Scientist: Our target is an HTH hxlR-type domain-containing protein from Actinomycetes. The site is a mostly helical surface with an adjoining loop, and the design is a 74-residue minibinder.

The target sequence: MSPVIATPVTSADRAACDVSEVLSRVGEKWSVLILALLDDRPYGFNELDRAVEDLSRRILTRTVRTLEADGLISRRQTDQRVEYRITDLGRSLLPLVMALGMWAAEHSAEIEQARARFRDAAHASRGE

The starting binder: SRHITDIEFIIYFLILEDSINTLRADPNPSKKTLRRAARIARRTYDFVADALGDEKGRRLFRMAQELTALVAAA

How are the substitutions judged?

Colleague: Each round compares one binder substitution with the best design so far. All structures and changes in binding are predictions, not measurements.

Scientist: What does I10Y do, in the binder's first helix?

Colleague: The start has no reliable pose, so I10 has no contacts to assign. The variant scores below the start and also lacks a reliable pose, leaving the cause unclear.

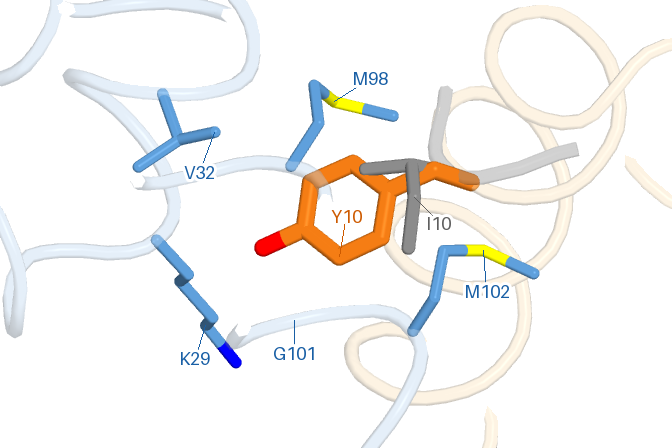
I10Y near target K29, V32, M98, G101 and M102, with the old side chain gray, the new one orange and target residues blue. Only one of the repeated predictions is pictured each time, with dashes for its possible hydrogen bonds; the text goes by what most predictions agree on, which may be fewer bonds.

Scientist: And L14I, one turn along?

Colleague: The contacts of L14 are likewise unknown. This variant scores above the start and becomes the best design so far. It has a defined pose, with I14 against target K29, W30, V32 and L33. Isoleucine branches closer to the backbone than leucine, a shape that may fit this patch better.

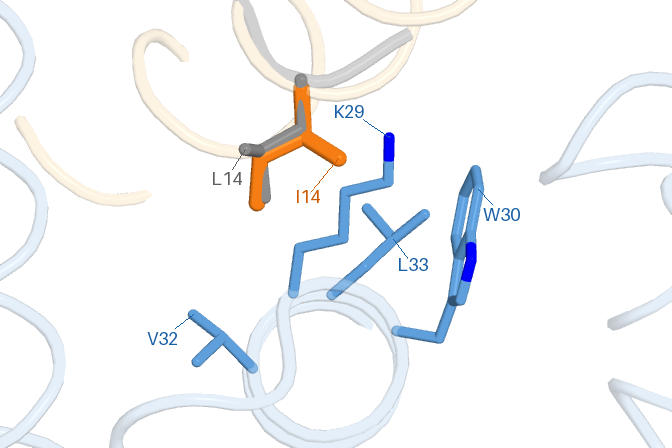
L14I beside target K29, W30, V32 and L33.

Scientist: What about F9R?

Colleague: Binder F9, in the first helix, rests on target M102 and A105. With arginine, the design is far less likely to bind, by the model. No dependable pose remains, probably because a charged group is a poor replacement for an aromatic ring on that nonpolar surface.

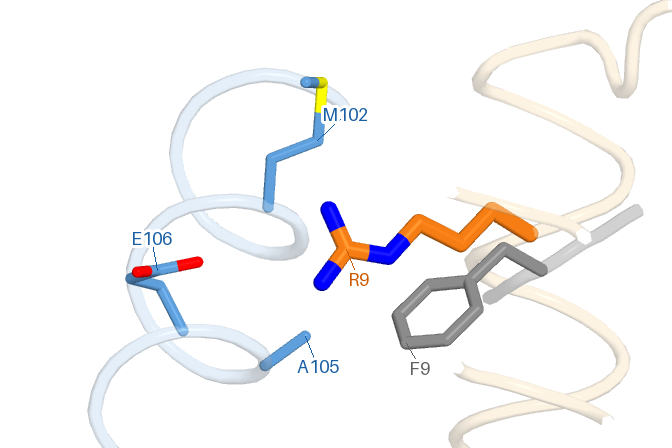
F9R with target M102, A105 and E106.

Scientist: How does D6V fare?

Colleague: Binder D6 lies early in the first helix, against target M102. Valine scores below it. V6 still touches that methionine, and binder R43 gains packing against target E53, so the contacts don't explain the drop.

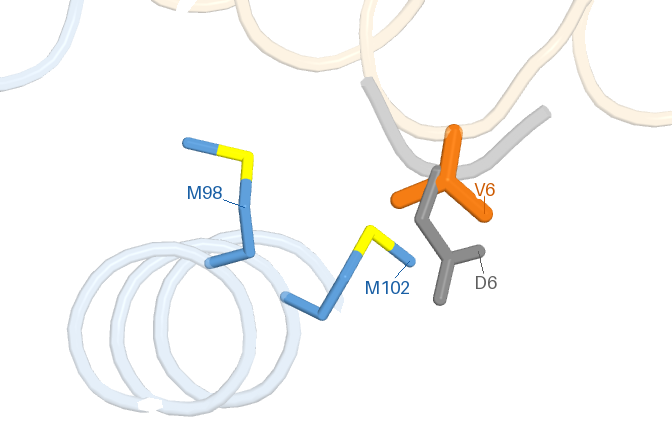
D6V near target M98 and M102.

Scientist: What happens with D18Y?

Colleague: Farther along that helix, D18 forms a salt bridge with target K29 and touches target W30. The variant is predicted to bind much more weakly and cannot be placed reliably. Losing the negative charge opposite the lysine is a likely cause.

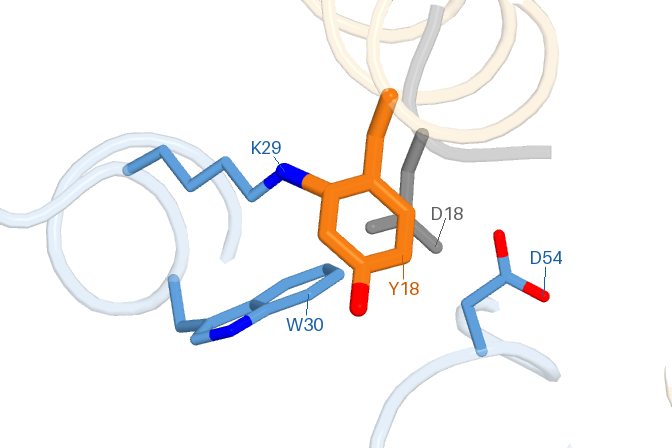
D18Y alongside target K29, W30 and D54.

Scientist: And I15L?

Colleague: Binder I15, also in the first helix, contacts target L33. Leucine is predicted to give tighter binding, so it is carried forward with L14I. L15 keeps that contact and also reaches target V52, suggesting that its shape better spans these two hydrophobic residues.

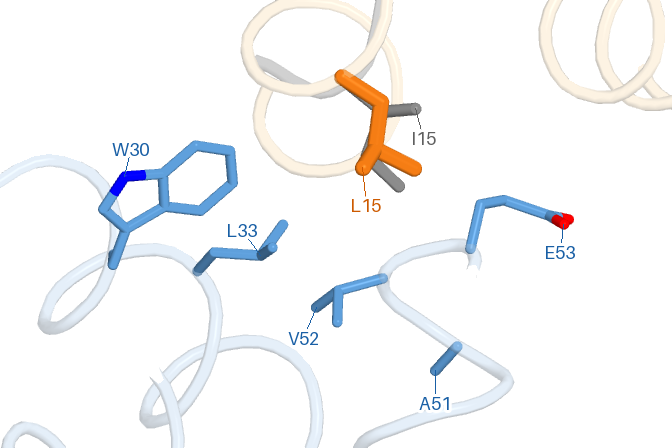
I15L among target W30, L33, A51, V52 and E53.

Scientist: What does E8A do?

Colleague: E8 sits in the binder's first helix with no consistent target contact. The alanine variant scores far below the best design so far and has no trustworthy pose. Interface contacts offer no explanation, though the glutamate might support the binder's own fold or charge balance.

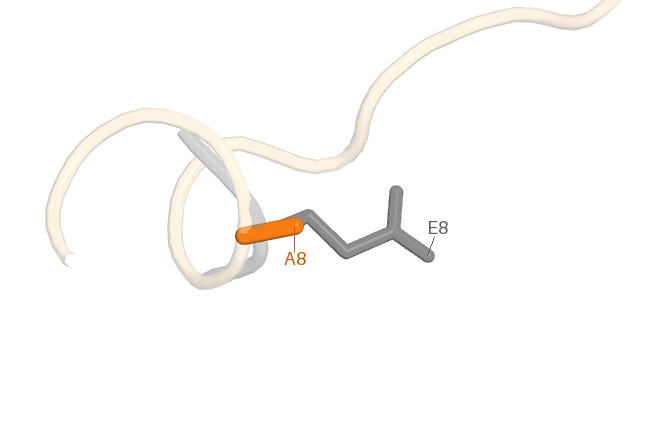
E8A laid onto the earlier design's pose, with no target residue near enough to draw.

Scientist: What about I11W?

Colleague: Binder I11, midway along the first helix, nestles against target A36 and L37. By the model, tryptophan makes binding far less likely. The pose becomes uncertain, plausibly because the double ring is too bulky for the space between the helices.

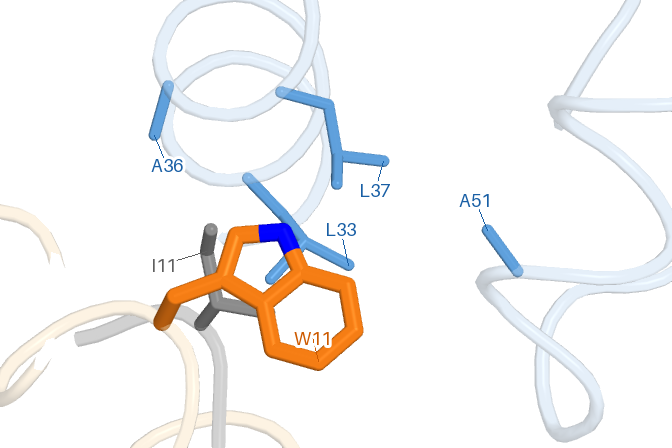
I11W facing target L33, A36, L37 and A51.

Scientist: And I11S, at the same position?

Colleague: It replaces the same isoleucine on target A36 and L37, and it scores below the best design so far. Serine only grazes target L33 and A36. A small polar group probably leaves this hydrophobic space underfilled.

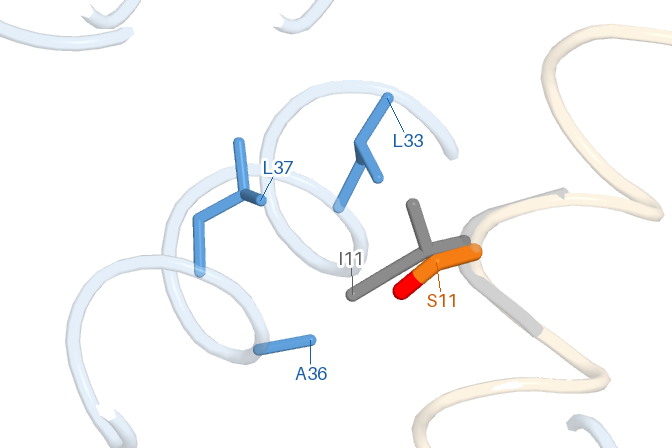
I11S next to target L33, A36 and L37.

Scientist: How does R43I fare, in the second helix?

Colleague: Binder R43 touches target A51, hydrogen-bonds to its backbone and forms a salt bridge with target E53. Predicted binding is far weaker with isoleucine, and no clear pose emerges. Isoleucine can supply neither polar interaction, which likely accounts for the loss.

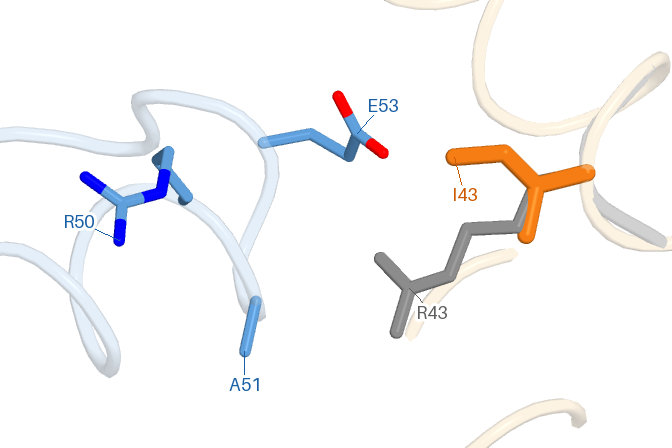
R43I laid onto the earlier design's pose, near target R50, A51 and E53.

Scientist: What happens with I11H?

Colleague: Here again is the isoleucine that meets target A36 and L37. With histidine, the design is less likely to bind, by the model. H11 contacts target L33 and L37 and hydrogen-bonds to the backbone of target A51, while binder R43 gains a hydrogen bond to the backbone of target R50. But binder I7 loses target L94, and binder I14 loses target V32. The new bonds apparently don't repay the disturbed hydrophobic packing.

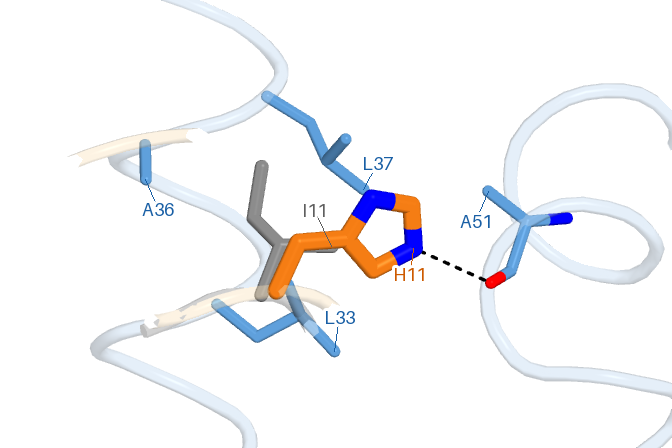
I11H with target L33, A36, L37 and A51.

Scientist: And I40L?

Colleague: Binder I40, in the second helix, leans on E53 in the target's loop. Leucine scores far below it. L40 makes no lasting target contact, binder R36 loses its hydrogen bonds to the backbone of target V52 and E53, and binder I14 loses target W30. Binder D18 also ends up near the like-charged target D54. The change in branching seems to shift how the binder sits against the loop.

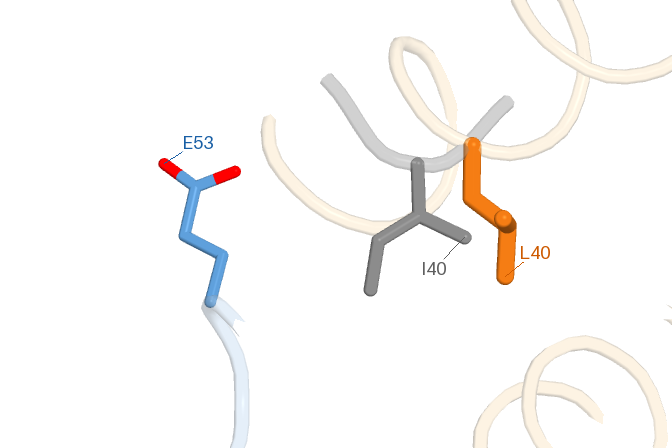
I40L beside target E53.

Scientist: What does D6M do?

Colleague: It replaces the aspartate touching target M102, and the design is predicted to bind much more weakly. M6 reaches both target M98 and M102, but binder F9 loses target A105 and binder I10 loses target G101. The added contact may come at the expense of its neighbours' fit.

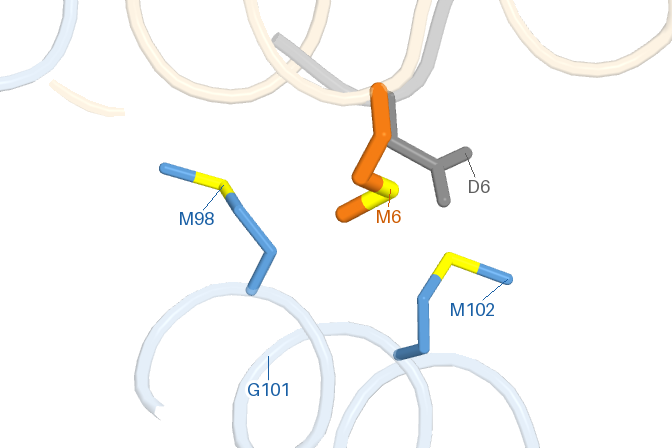
D6M near target M98, G101 and M102.

Scientist: What about L15G?

Colleague: Binder L15 spans target L33 and V52. Glycine leaves the design far less likely to bind, by the model. G15 only brushes target D54, which binder R36 now touches and the like-charged binder D18 approaches. Binder I7 loses target L94, binder I14 loses target W30, and binder R36 loses its bond to the backbone of target V52. Removing the side chain probably leaves a gap, and glycine may also loosen the helix.

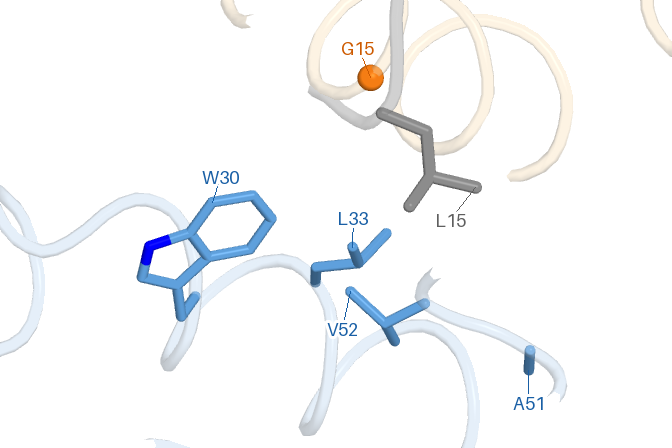
L15G among target W30, L33, A51 and V52.

Scientist: How does I7K fare?

Colleague: Binder I7, in the first helix, contacts target A36, L94 and M98. The lysine variant scores above the best design so far and takes its place. K7 lies against target A36, D39 and M98 and forms salt bridges with target D39 and D40. Its carbon chain seems to preserve much of the packing while its charged tip pairs with the acidic patch.

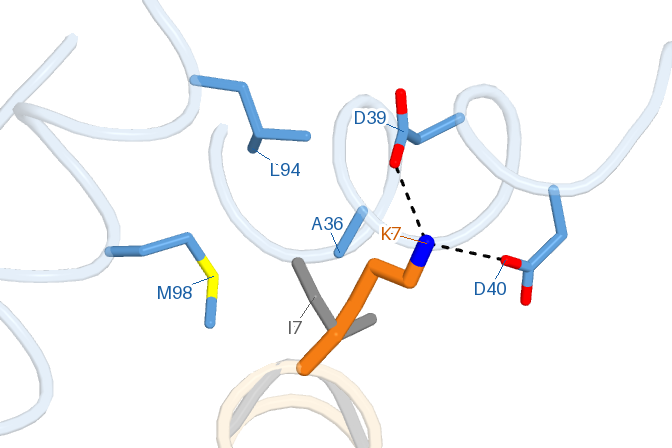
I7K with target A36, D39, D40, L94 and M98.

Scientist: And D18W?

Colleague: Binder D18 rests against target K29 and W30, with a salt bridge to the lysine. Tryptophan weakens predicted binding. W18 touches target K29, W30 and L55, and binder I11 gains target L33. However, the salt bridge is gone, as are the bonds from binder R36 to the backbone of target V52 and E53. The extra packing appears not to make up for them.

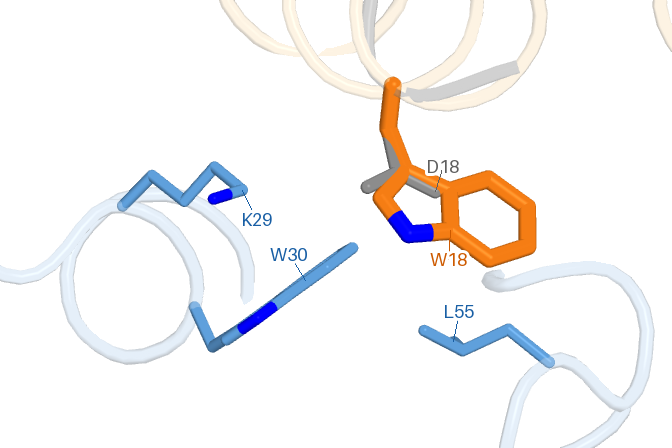
D18W next to target K29, W30 and L55.

Scientist: What happens with D18A?

Colleague: The same aspartate, paired with target K29 and touching target W30, becomes alanine. This scores far below the best design so far. A18 keeps only target W30. Binder I11 gains target L33, but binder I14 loses target W30, and binder R36 loses target L55 and its bond to the backbone of target V52. Since small and large neutral replacements all fall short, the charge is probably what matters.

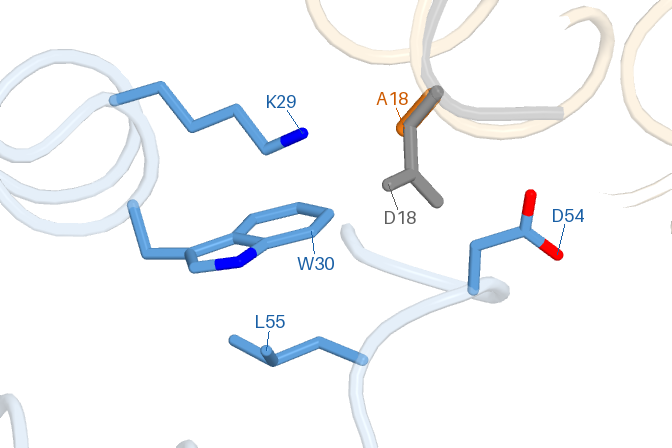
D18A alongside target K29, W30, D54 and L55.

Scientist: What about D6Y?

Colleague: Binder D6 still has target M102 as its partner. With tyrosine, the design is less likely to bind, by the model. Y6 touches the same methionine, so contacts give no reason. Aspartate often stabilizes the beginning of a helix, which might be why it scores above valine, methionine and tyrosine alike.

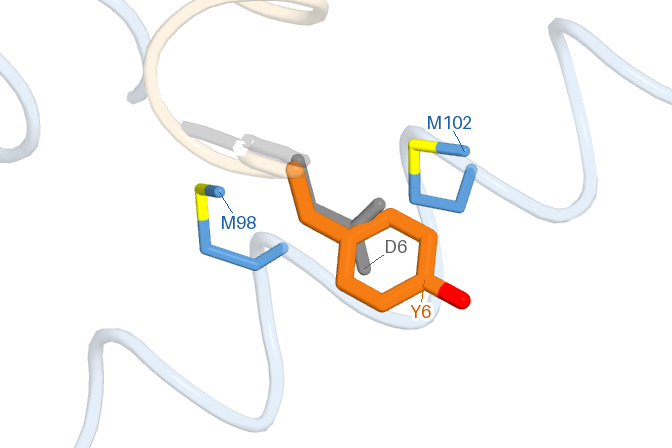
D6Y beside target M98 and M102.

Scientist: And I10D?

Colleague: In the best design so far, I10 sits against target M98, G101 and M102. The aspartate variant is predicted to bind far more weakly, with no settled pose. Burying a charge there is probably costly. Tyrosine also scores below isoleucine in the starting design, suggesting that a compact hydrophobic side chain suits this spot.

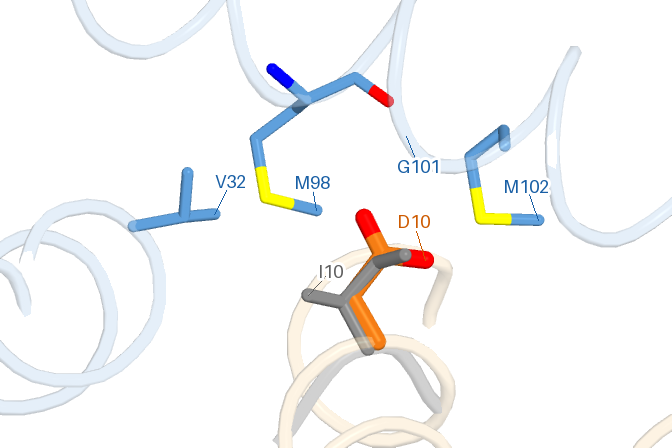
I10D laid onto the earlier design's pose, near target V32, M98, G101 and M102.

Scientist: Which design ranks highest overall?

Colleague: The one carrying I7K+L14I+I15L. It scores far above the start, and its interface is predicted with confidence.

Its sequence: SRHITDKEFIIYFILLEDSINTLRADPNPSKKTLRRAARIARRTYDFVADALGDEKGRRLFRMAQELTALVAAA

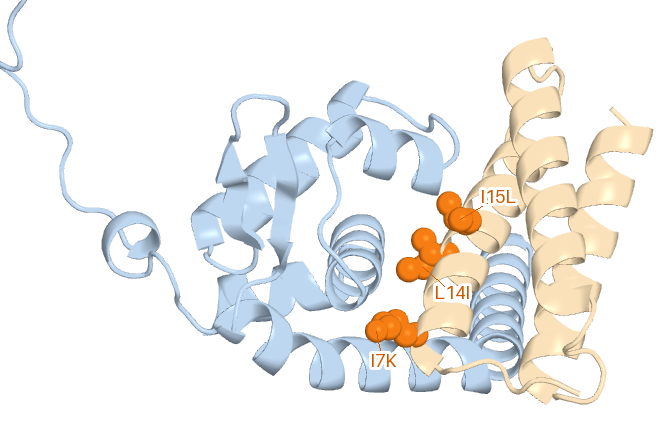
The whole final complex, with the target pale blue, the binder pale orange and the side chains that differ from the start as orange spheres.

Scientist: So what does this target want from a binder?

Colleague: The predictions favor a first helix with a closely fitted hydrophobic face. Binder F9 and I10 cover the target surface around M102, with binder F13 beside them on target A105. Binder I11 meets target A36 and L37, binder I14 covers the target patch around W30, and binder L15 spans target L33 and V52. Shape matters even between isomers, with isoleucine preferred at binder positions 14 and 40 and leucine at 15.

Around that face, they favor complementary charges: binder K7 opposite target D39 and D40, and binder D18 opposite target K29. From the second helix, binder R36, R39 and R43 hold the target stretch from A51 to L55 through backbone hydrogen bonds and salt bridges. From the third, binder R59 hydrogen-bonds to target A105 and S108. Of these arginines, only R43 is tested by substitution.

The predictions argue against charge at binder positions 9 and 10, bulky or polar side chains at 11, glycine at 15, and neutral replacements at 18 or 43. They also favor keeping binder D6 and E8, whose value is not apparent from their contacts.